Substitutions in a nanobody designed against Mediator subunit 31

The starting design was a 118-residue nanobody that sat against a mostly helical surface of its target, Mediator of RNA polymerase II transcription subunit 31 from Tremellomycetes. All structures and changes in binding described here were computed, not measured.

Target sequence: MQPLPTVLPPPALPDGTVPTRPKERQANLERFQAELEFVQCLANPLYLHELHVQKYFDDPAFLEYLKYLEYWRRPAYVRFIVYPTCLVYLTLLGQPRFRERMGDLGFIHDLMRKADRHHETW

Starting nanobody: QVQLVESGGGMVQPGGSLRLSCAASGFTFSLNPMSWVRRAPGKGPEWVSSIFPDGGTANYADSVKGRFTISRDNAKNTLYLQMNSLKPEDTALYYCAAFLIIPLRRHWGQGTQVTVSS

In silico complex, binder last:
């Protein structure tokens, strides 16, 4: 597993701009790191199951937040993704049937069986 | 502490217009996507509209598309919903919402009531 650098310069906002004021740069770095960590958690089927159990998929604002996270697919952001399965699941979470199946532990175990090659560098 | 305070609701006749505002504080508003959600009497929450942090991408529920416009003013930490051509079925308590991931938590305001009746 390759650790993410903790001292990366703050990335651009989704609109391509970079904040210049120190407090704004720090807040944007914290957003970047938090979103990167969260979006990659979506590669974990047990985490998806937990989101279902806690009813996050019933919250319309959360579903729109997931759509917002699709920006990690852009070239400027995708280079930081270590677990690319997270982007596959992120897209699938746009479908109600996939979200409903996150409550099915049999389906969750099938997804876990498909996980993966990423262990050779962990 | 996170606060979201909605205003601008009221009673209006069908075909009328209202503009809702949401004043936000306690988090970095300009870095977070924002949403409007409504709850009609006896119904669950229904998503209305969302807008990305930069204000450049906005999405709408089919039931309001073409009639409602979401916008934000990041300098004033304020979210807006312009509602035109209002219908009785738009009657609901309207909330602005933010989803923060550290800690993972949804935030809604207290809501502002919109009532559309003849």
């Amino acid at each position: 597993m390759q650790p993410l650098p903790t001292v990366l310069p703050p990335p651009a906002l989704p609109d391509g701009t970079v904040p210049t004021r120190p407090k704004e740069r720090q807040a944007n770095l914290e957003r970047f790191q938090a979103e990167l960590e969260f979006v990659q958690c979506l590669a974990n089927p047990l985490y998806l199951h937990e989101l279902h159990v806690q009813k996050y998929f019933d919250d319309p604002a959360f579903l729109e937040y997931l759509k917002y996270l699709e920006y990690w697919r852009r070239p400027a952001y995708v280079r930081f993704i270590v677990y690319p399965t997270c982007l596959v699941y992120l897209t699938l979470l746009g479908q109600p049937r996939f979200r409903e199946r996150m409550g099915d532990l049999g389906f969750i175990h099938d997804l876990m069986r498909k996980a993966d090659r990423h262990h050779e560098t962990w | 502490q996170v606060q979201l305070v909605e205003s601008g609701g009221g009673m209006v006749q069908p075909g009328g217009s209202l503009r809702l505002s949401c004043a936000a504080s306690g988090f970095t508003f300009s870095l977070n996507p924002m949403s409007w959600v409504r709850r009609a009497p006896g119904k669950g929450p229904e998503w209305v509209s969302s807008i990305f942090p930069d204000g450049g991408t906005a999405n709408y529920a089919d039931s309001v598309k073409g009639r409602f416009t979401i916008s934000r003013d990041n300098a004033k930490n304020t979210l807006y919903l312009q509602m035109n051509s209002l219908k009785p079925e738009d009657t609901a308590l309207y909330y602005c919402a933010a989803f923060l991931i550290i800690p993972l938590r949804r935030h809604w305001g207290q809501g502002t009531q919109v009532t559309v009746s003849s």

Residues are numbered sequentially along each chain, not by an antibody scheme. In the binder's CDR3, Phe99, Ile101, Ile102 and Leu104 covered a largely hydrophobic target patch that included Ala34, Phe38, Tyr56, Phe62 and Tyr65, while Arg106 lay against target Asp59. In CDR1, Leu31 met target Ala27, Asn28 and Arg31, and Pro33 met target Tyr65 and Tyr68. CDR2 put Phe52 and Pro53 against that same Tyr68, and framework Trp47 rested on target Pro60 and Glu64. Each round was made from, and compared with, the best design so far, called the baseline.

Swapped into the baseline in round 1, P33M left predicted binding about the same. This CDR1 proline had touched target Tyr65 and Tyr68. Methionine kept only Tyr65, and binder Ile101 lost contact with target Phe38. Those losses apparently cost little, but nothing was gained, so proline stayed.

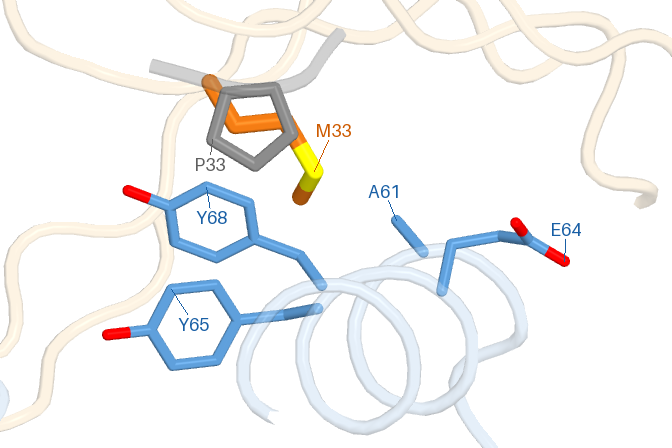
P33M near target Ala61, Glu64, Tyr65 and Tyr68, with the old side chain gray, the new one orange and target residues blue. These views use one predicted model apiece and draw its polar contacts as dashes; the description keeps to bonds found in a majority of the models.

Round 2 made the substitution S50T, and the predicted outcome was essentially no change. Ser50 in CDR2 had rested against target Glu64, whereas threonine only grazed Glu64 and Ala61. The extra methyl group seemed to find nothing useful to do, and serine was kept.

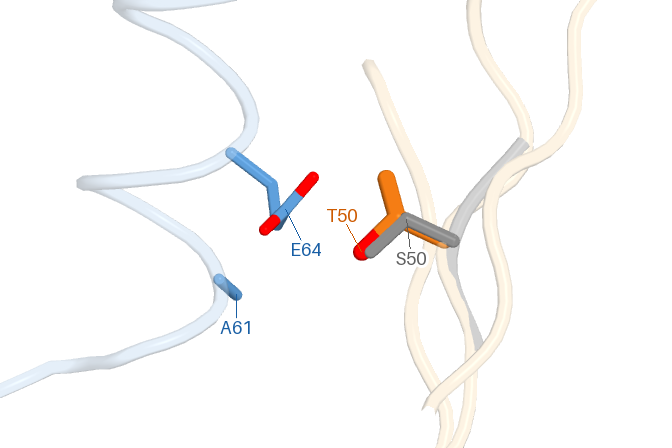
S50T beside target Ala61 and Glu64, with the old binder laid onto the new pose.

As a result of S35R in round 3, predicted affinity decreased. The small CDR1 serine had just brushed target Ala61 and Glu64. Arginine may have lacked room there despite the nearby acid, but the variant could not be placed reliably, so that is a guess. The baseline stood.

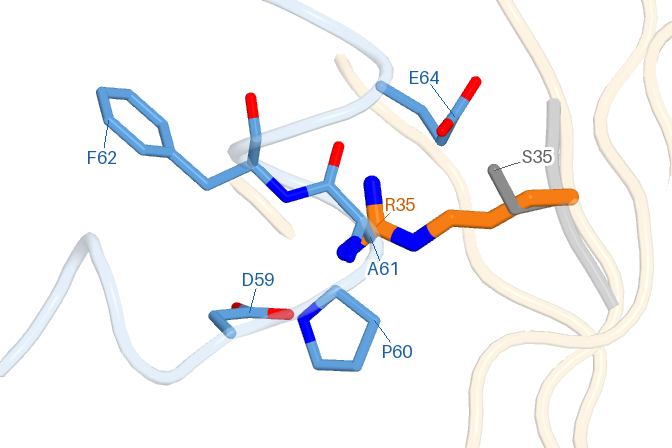
S35R near target Asp59, Ala61 and Glu64, with the variant laid onto the earlier design's pose.

Given P53K in round 4, modelled binding dropped sharply. Pro53 in CDR2 had sat against the ring of target Tyr68, and the lysine variant had no trustworthy pose. Proline may both shape this loop and offer a compact nonpolar surface, jobs that a flexible, charged side chain would do poorly. It was retained.

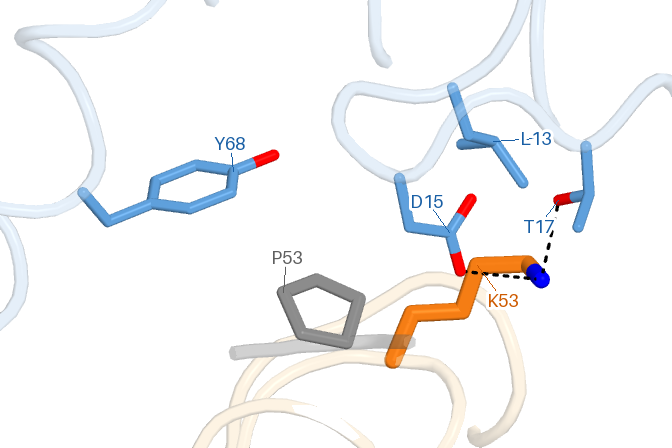
P53K with target Leu13, Asp15, Thr17 and Tyr68.

Introduced in round 5, I102R was predicted to boost binding. Isoleucine at this CDR3 position had contacted only target Ala34. Arginine kept that contact and added a salt bridge to target Glu37, which probably explains the gain: its hydrocarbon stem can lie on the helix while its charged tip reaches the acid. This became the baseline.

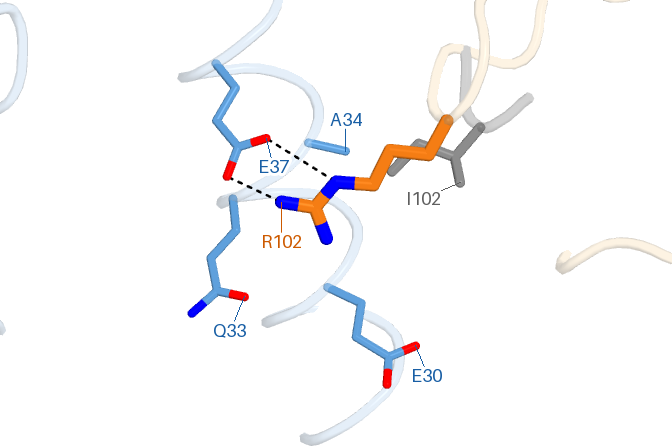
I102R with target Glu30, Gln33, Ala34 and Glu37.

Round 6 changed the neighbouring residue with I101L, and the computed outcome was an improvement. Both isomers touched target Ala34, Glu35, Phe38 and Tyr65, so the contacts alone do not explain it. Leucine branches farther from the backbone and may have fitted the space more comfortably. It was carried forward alongside Arg102.

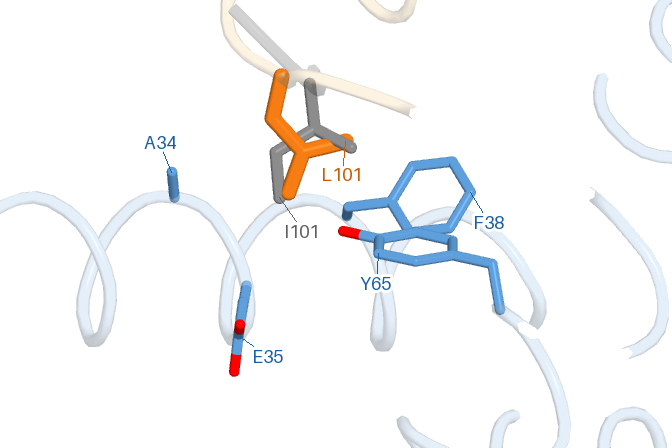
I101L among target Ala34, Glu35, Phe38 and Tyr65.

After F52M in round 7, predicted affinity held. Methionine took over the CDR2 phenylalanine's contact with target Tyr68, although binder Ser50 came away from target Glu64. An aromatic ring therefore seemed unnecessary at position 52, but with no clear gain the baseline did not change.

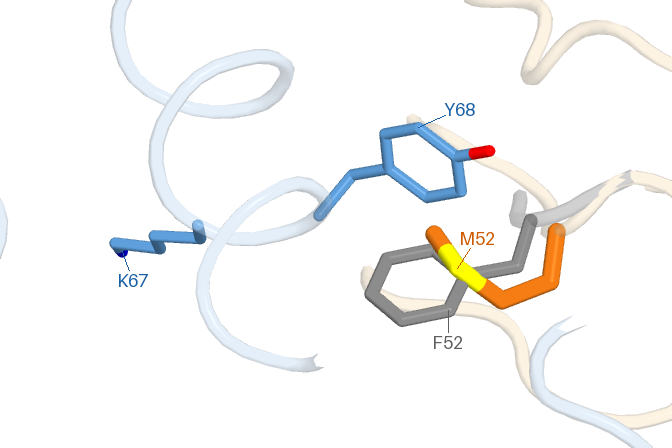
F52M beside target Lys67 and Tyr68.

With R106W in round 8, predicted binding fell steeply. In the current baseline, Arg106 of CDR3 formed a salt bridge with target Asp59, hydrogen bonded to the backbone of Gln54 and leaned on Tyr56. Tryptophan hydrogen bonded to Asp59 and touched Ala61 and Phe62 instead. Other contacts went too, including that of binder Leu104 with target Tyr56. Losing the charge and disturbing the neighbours probably both mattered, and arginine stayed.

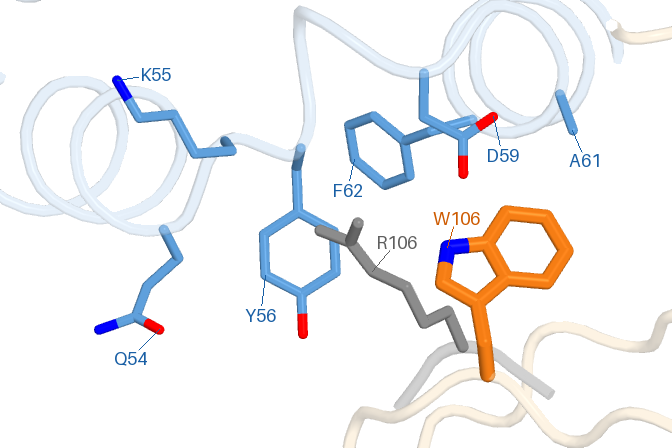
R106W with target Gln54, Tyr56, Asp59, Ala61 and Phe62.

Put into the baseline in round 9, L101Y/R102V was predicted to impair binding severely. No dependable pose emerged, and the pair was discarded. Tyrosine may have been too large for the leucine's place by target Ala34 and Phe38, and valine cannot form a salt bridge with target Glu37, but the two effects could not be separated.

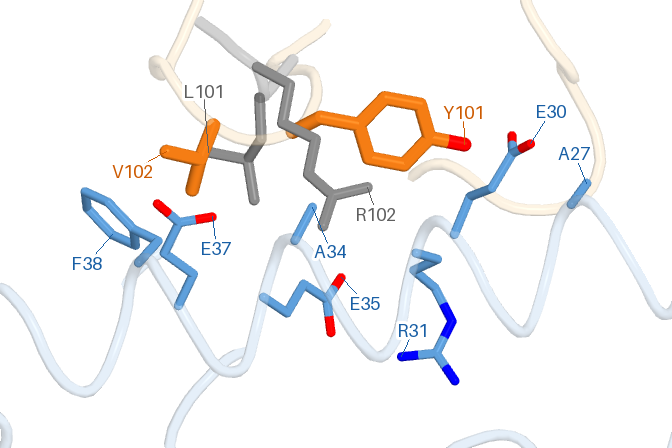
L101Y/R102V near target Arg31, Ala34, Glu35, Glu37 and Phe38.

The substitution in round 10 was L104Y, and the predicted result was a large decline. Leu104 in CDR3 had nestled among target Phe38, Tyr56 and Phe62, with a backbone hydrogen bond to Tyr56. The variant could not be positioned with confidence. A longer, rigid side chain with a polar tip plausibly did not fit that aromatic pocket, and leucine remained.

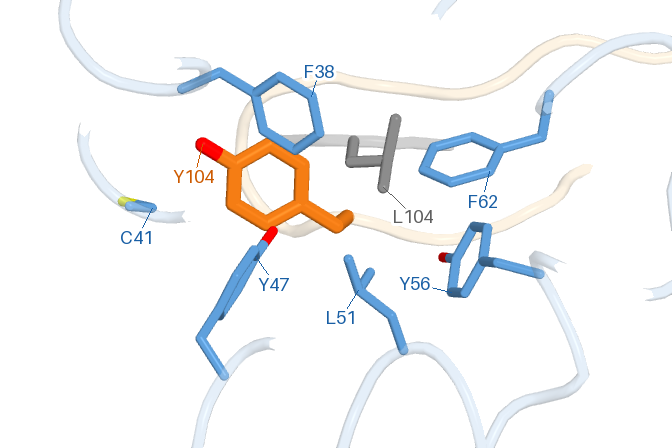
L104Y among target Phe38, Tyr47, Leu51, Tyr56 and Phe62.

As a result of L101I/R102A in round 11, computed affinity decreased. Isoleucine touched the same target residues as leucine, but alanine only skimmed target Ala34, giving up Gln33 and the Glu37 salt bridge. A new contact between binder Val37 and target Pro60 did not make up the difference. The pair undid round 6 and removed the arginine from round 5, so both substitutions probably contributed. Neither was kept.

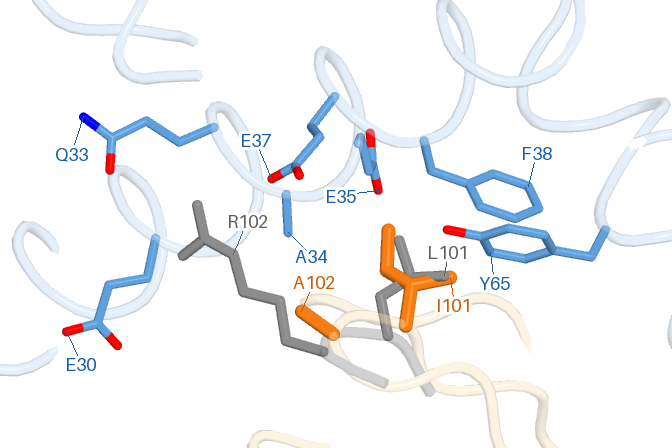
L101I/R102A with target Gln33, Ala34, Glu37, Phe38 and Tyr65.

Given R102H in round 12, modelled binding dropped. Histidine still touched target Ala34 and hydrogen bonded to Glu37, but no longer reached Gln33. A hydrogen bond from a shorter, mostly neutral side chain appeared to be a poor replacement for the salt bridge, so Arg102 stayed.

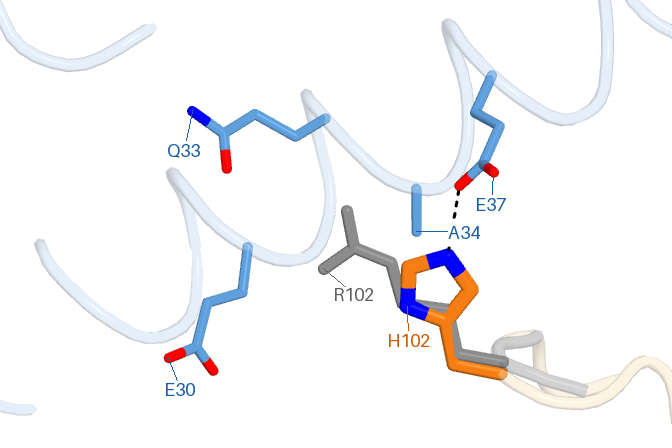
R102H with target Glu30, Gln33, Ala34 and Glu37.

Swapped in together in round 13, F52V/F99V was predicted to strengthen binding. In CDR2, Val52 gave up target Tyr68 and made no steady contact. In CDR3, Val99 kept target Phe62 and Tyr65 but lost the phenylalanine's contacts with Tyr56, Asp59 and Ala61. Binder Arg106 traded its salt bridge with target Asp59 for a simple contact and gained a hydrogen bond to the backbone of target Lys55, while framework Val37 reached target Pro60. Removing bulk may have let the surfaces settle together, though neither substitution can be credited alone. Both entered the baseline.

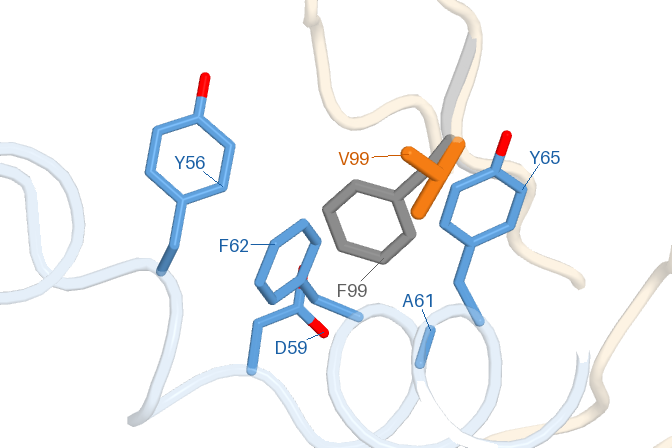
F99V with target Tyr56, Asp59, Ala61, Phe62 and Tyr65.

Round 14 brought L31I/A58T, and the predicted outcome was a steep decline. Leu31 in CDR1 had lain against target Leu13, Ala27, Asn28 and Arg31, whereas isoleucine met only Ala34 in a shifted pose. CDR2 gained some contacts, but binder Pro33 left target Tyr68 and the framework's Val37 and Pro45 left target Pro60. Binder position 58 had no steady contact before or after, which casts suspicion on L31I without isolating it. The pair was dropped.

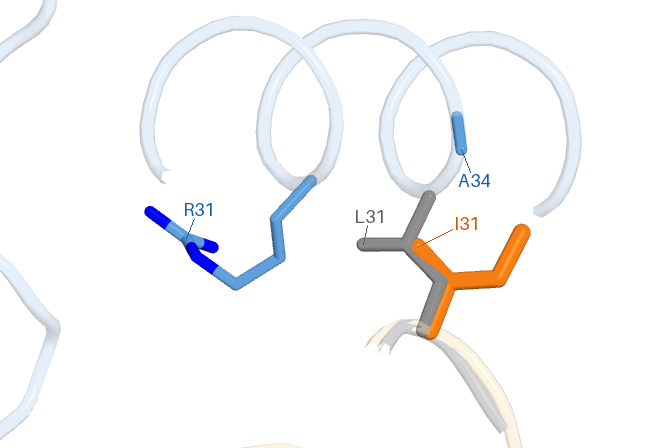
L31I near target Arg31 and Ala34, with the old binder laid onto the new pose.

Following L101N/R102L in round 15, expected affinity decreased greatly. Asparagine kept target Ala34 and hydrogen bonded to Tyr65, but lost Glu35 and Phe38. Leucine at 102 touched only target Ala34. The pair put a polar group in a hydrophobic site and removed the charge facing target Glu37, either of which could have been costly. The baseline was unchanged.

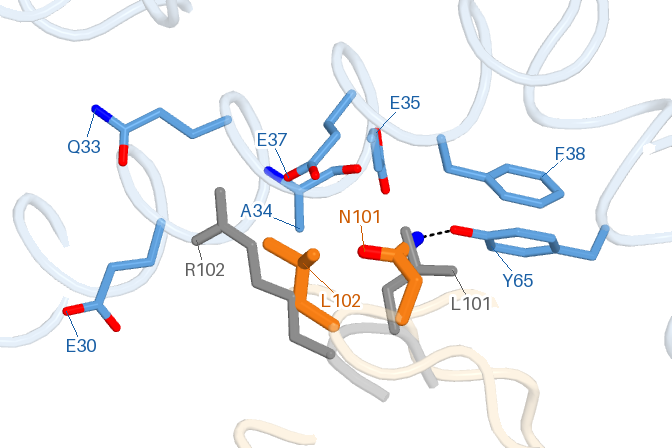
L101N/R102L with target Ala34, Glu35, Glu37, Phe38 and Tyr65.

With V99L/L104E in round 16, predicted binding fell a long way, and there was no reliable pose to inspect. Both original CDR3 side chains had touched target Phe62 and its aromatic neighbours. Burying a carboxylate in place of Leu104 seems the likelier problem, although V99L was not tested alone. Neither was carried forward.

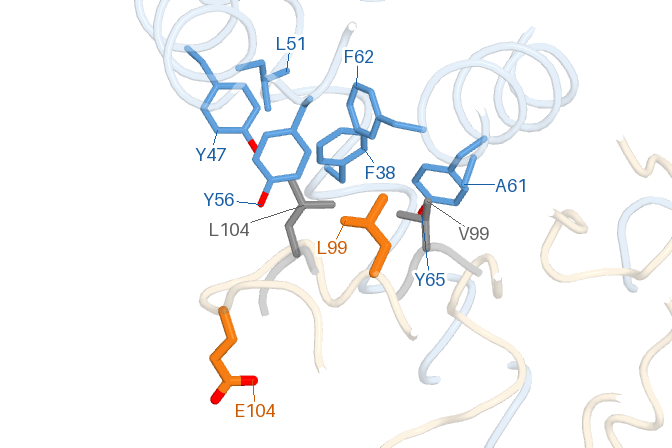
V99L/L104E among target Phe38, Tyr56, Phe62 and Tyr65.

Placed in the baseline in round 17, V99I did not appreciably alter predicted binding. Isoleucine preserved the contacts with target Phe62 and Tyr65 and added Ala61. The site seemed to tolerate an extra carbon without rewarding it, so valine stayed.

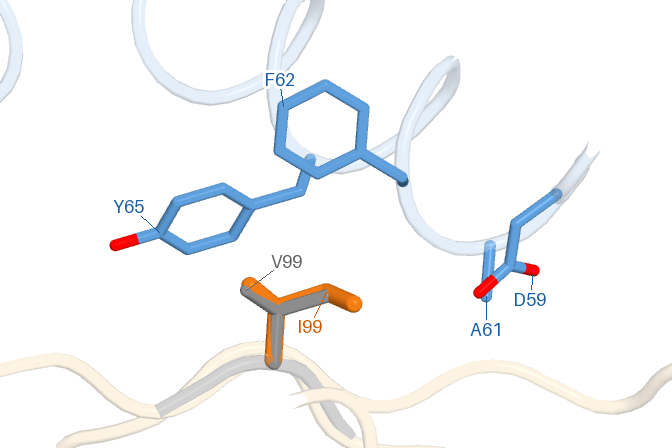
V99I with target Asp59, Ala61, Phe62 and Tyr65.

In round 18 the change was R102W, and the computed outcome was a large decline. Tryptophan lay against target Ala34, Glu37 and Phe38, hydrogen bonding to Glu37 and the backbone of Ala34. That looks generous, but the salt bridge and the Gln33 contact were gone. The lost charge fits the direction of the result, though the contacts do not explain its size. Arginine was kept.

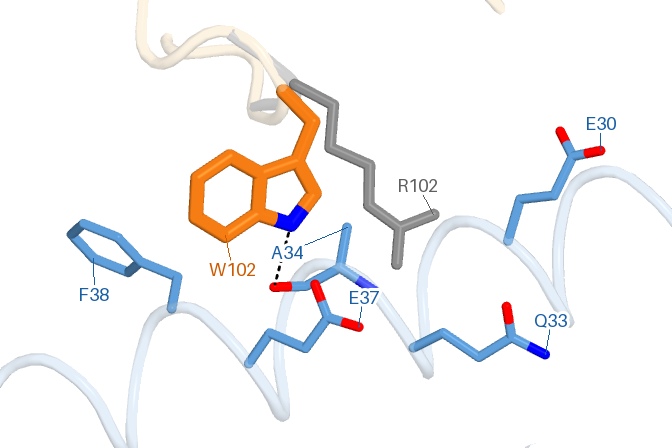
R102W with target Gln33, Ala34, Glu37 and Phe38.

As a result of V99T in round 19, predicted affinity decreased sharply. Threonine left target Phe62 and Tyr65, touching Tyr56 and hydrogen bonding to Asp59 instead. The pose shifted, with binder Leu31 losing target Ala27 and Asn28, and binder Pro33 losing target Tyr68. Threonine is nearly the same shape as valine, so its polar hydroxyl was the likely cause. Valine remained.

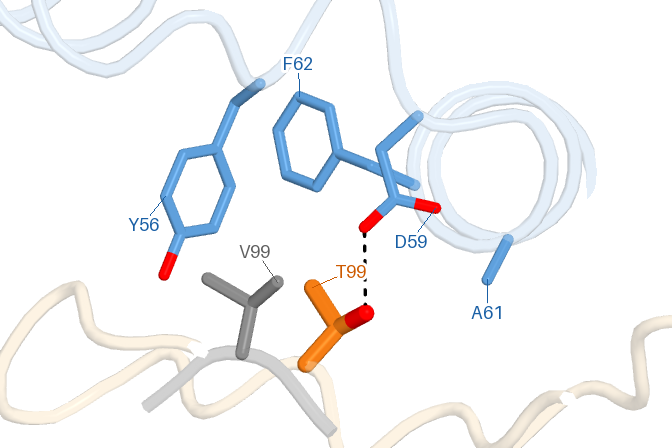
V99T near target Tyr56, Asp59, Ala61 and Phe62, with the old binder laid onto the new pose.

The best design in the series was the one from round 13, carrying F52V/F99V/I101L/I102R. It was predicted to bind far better than the start, and its interface was modelled with confidence.

Final nanobody: QVQLVESGGGMVQPGGSLRLSCAASGFTFSLNPMSWVRRAPGKGPEWVSSIVPDGGTANYADSVKGRFTISRDNAKNTLYLQMNSLKPEDTALYYCAAVLLRPLRRHWGQGTQVTVSS

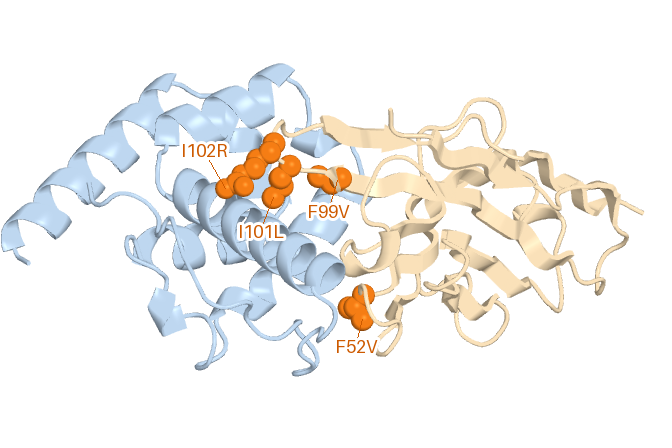
The final complex, with the target pale blue, the binder pale orange and the side chains that differ from the start as orange spheres.

Against this target, the predictions favor a CDR3 that lays modest aliphatic side chains on the aromatic patch of Phe38, Tyr56, Phe62 and Tyr65. On the binder, that means valine or isoleucine at 99, leucine in preference to isoleucine at 101, and leucine at 104. Beside that patch they favor arginines, one at 102 to pair with target Glu37 and one at 106 to lie by target Asp59 and hydrogen bond to the nearby backbone. They also favor keeping binder Leu31 against the target helix around Asn28 and Pro53 against target Tyr68. Binder positions 33, 50 and 52 looked more forgiving, and the best design had no steady contact at 52.

The predictions argue against polar or charged side chains at binder positions 99, 101 and 104, and against tyrosine at 101 or 104, though some of that evidence came from paired substitutions. They also disfavor long basic residues at 35 and 53, and tryptophan in place of either arginine. Extra contacts were a poor guide by themselves: the favored designs matched side-chain size and polarity to each part of the target's surface.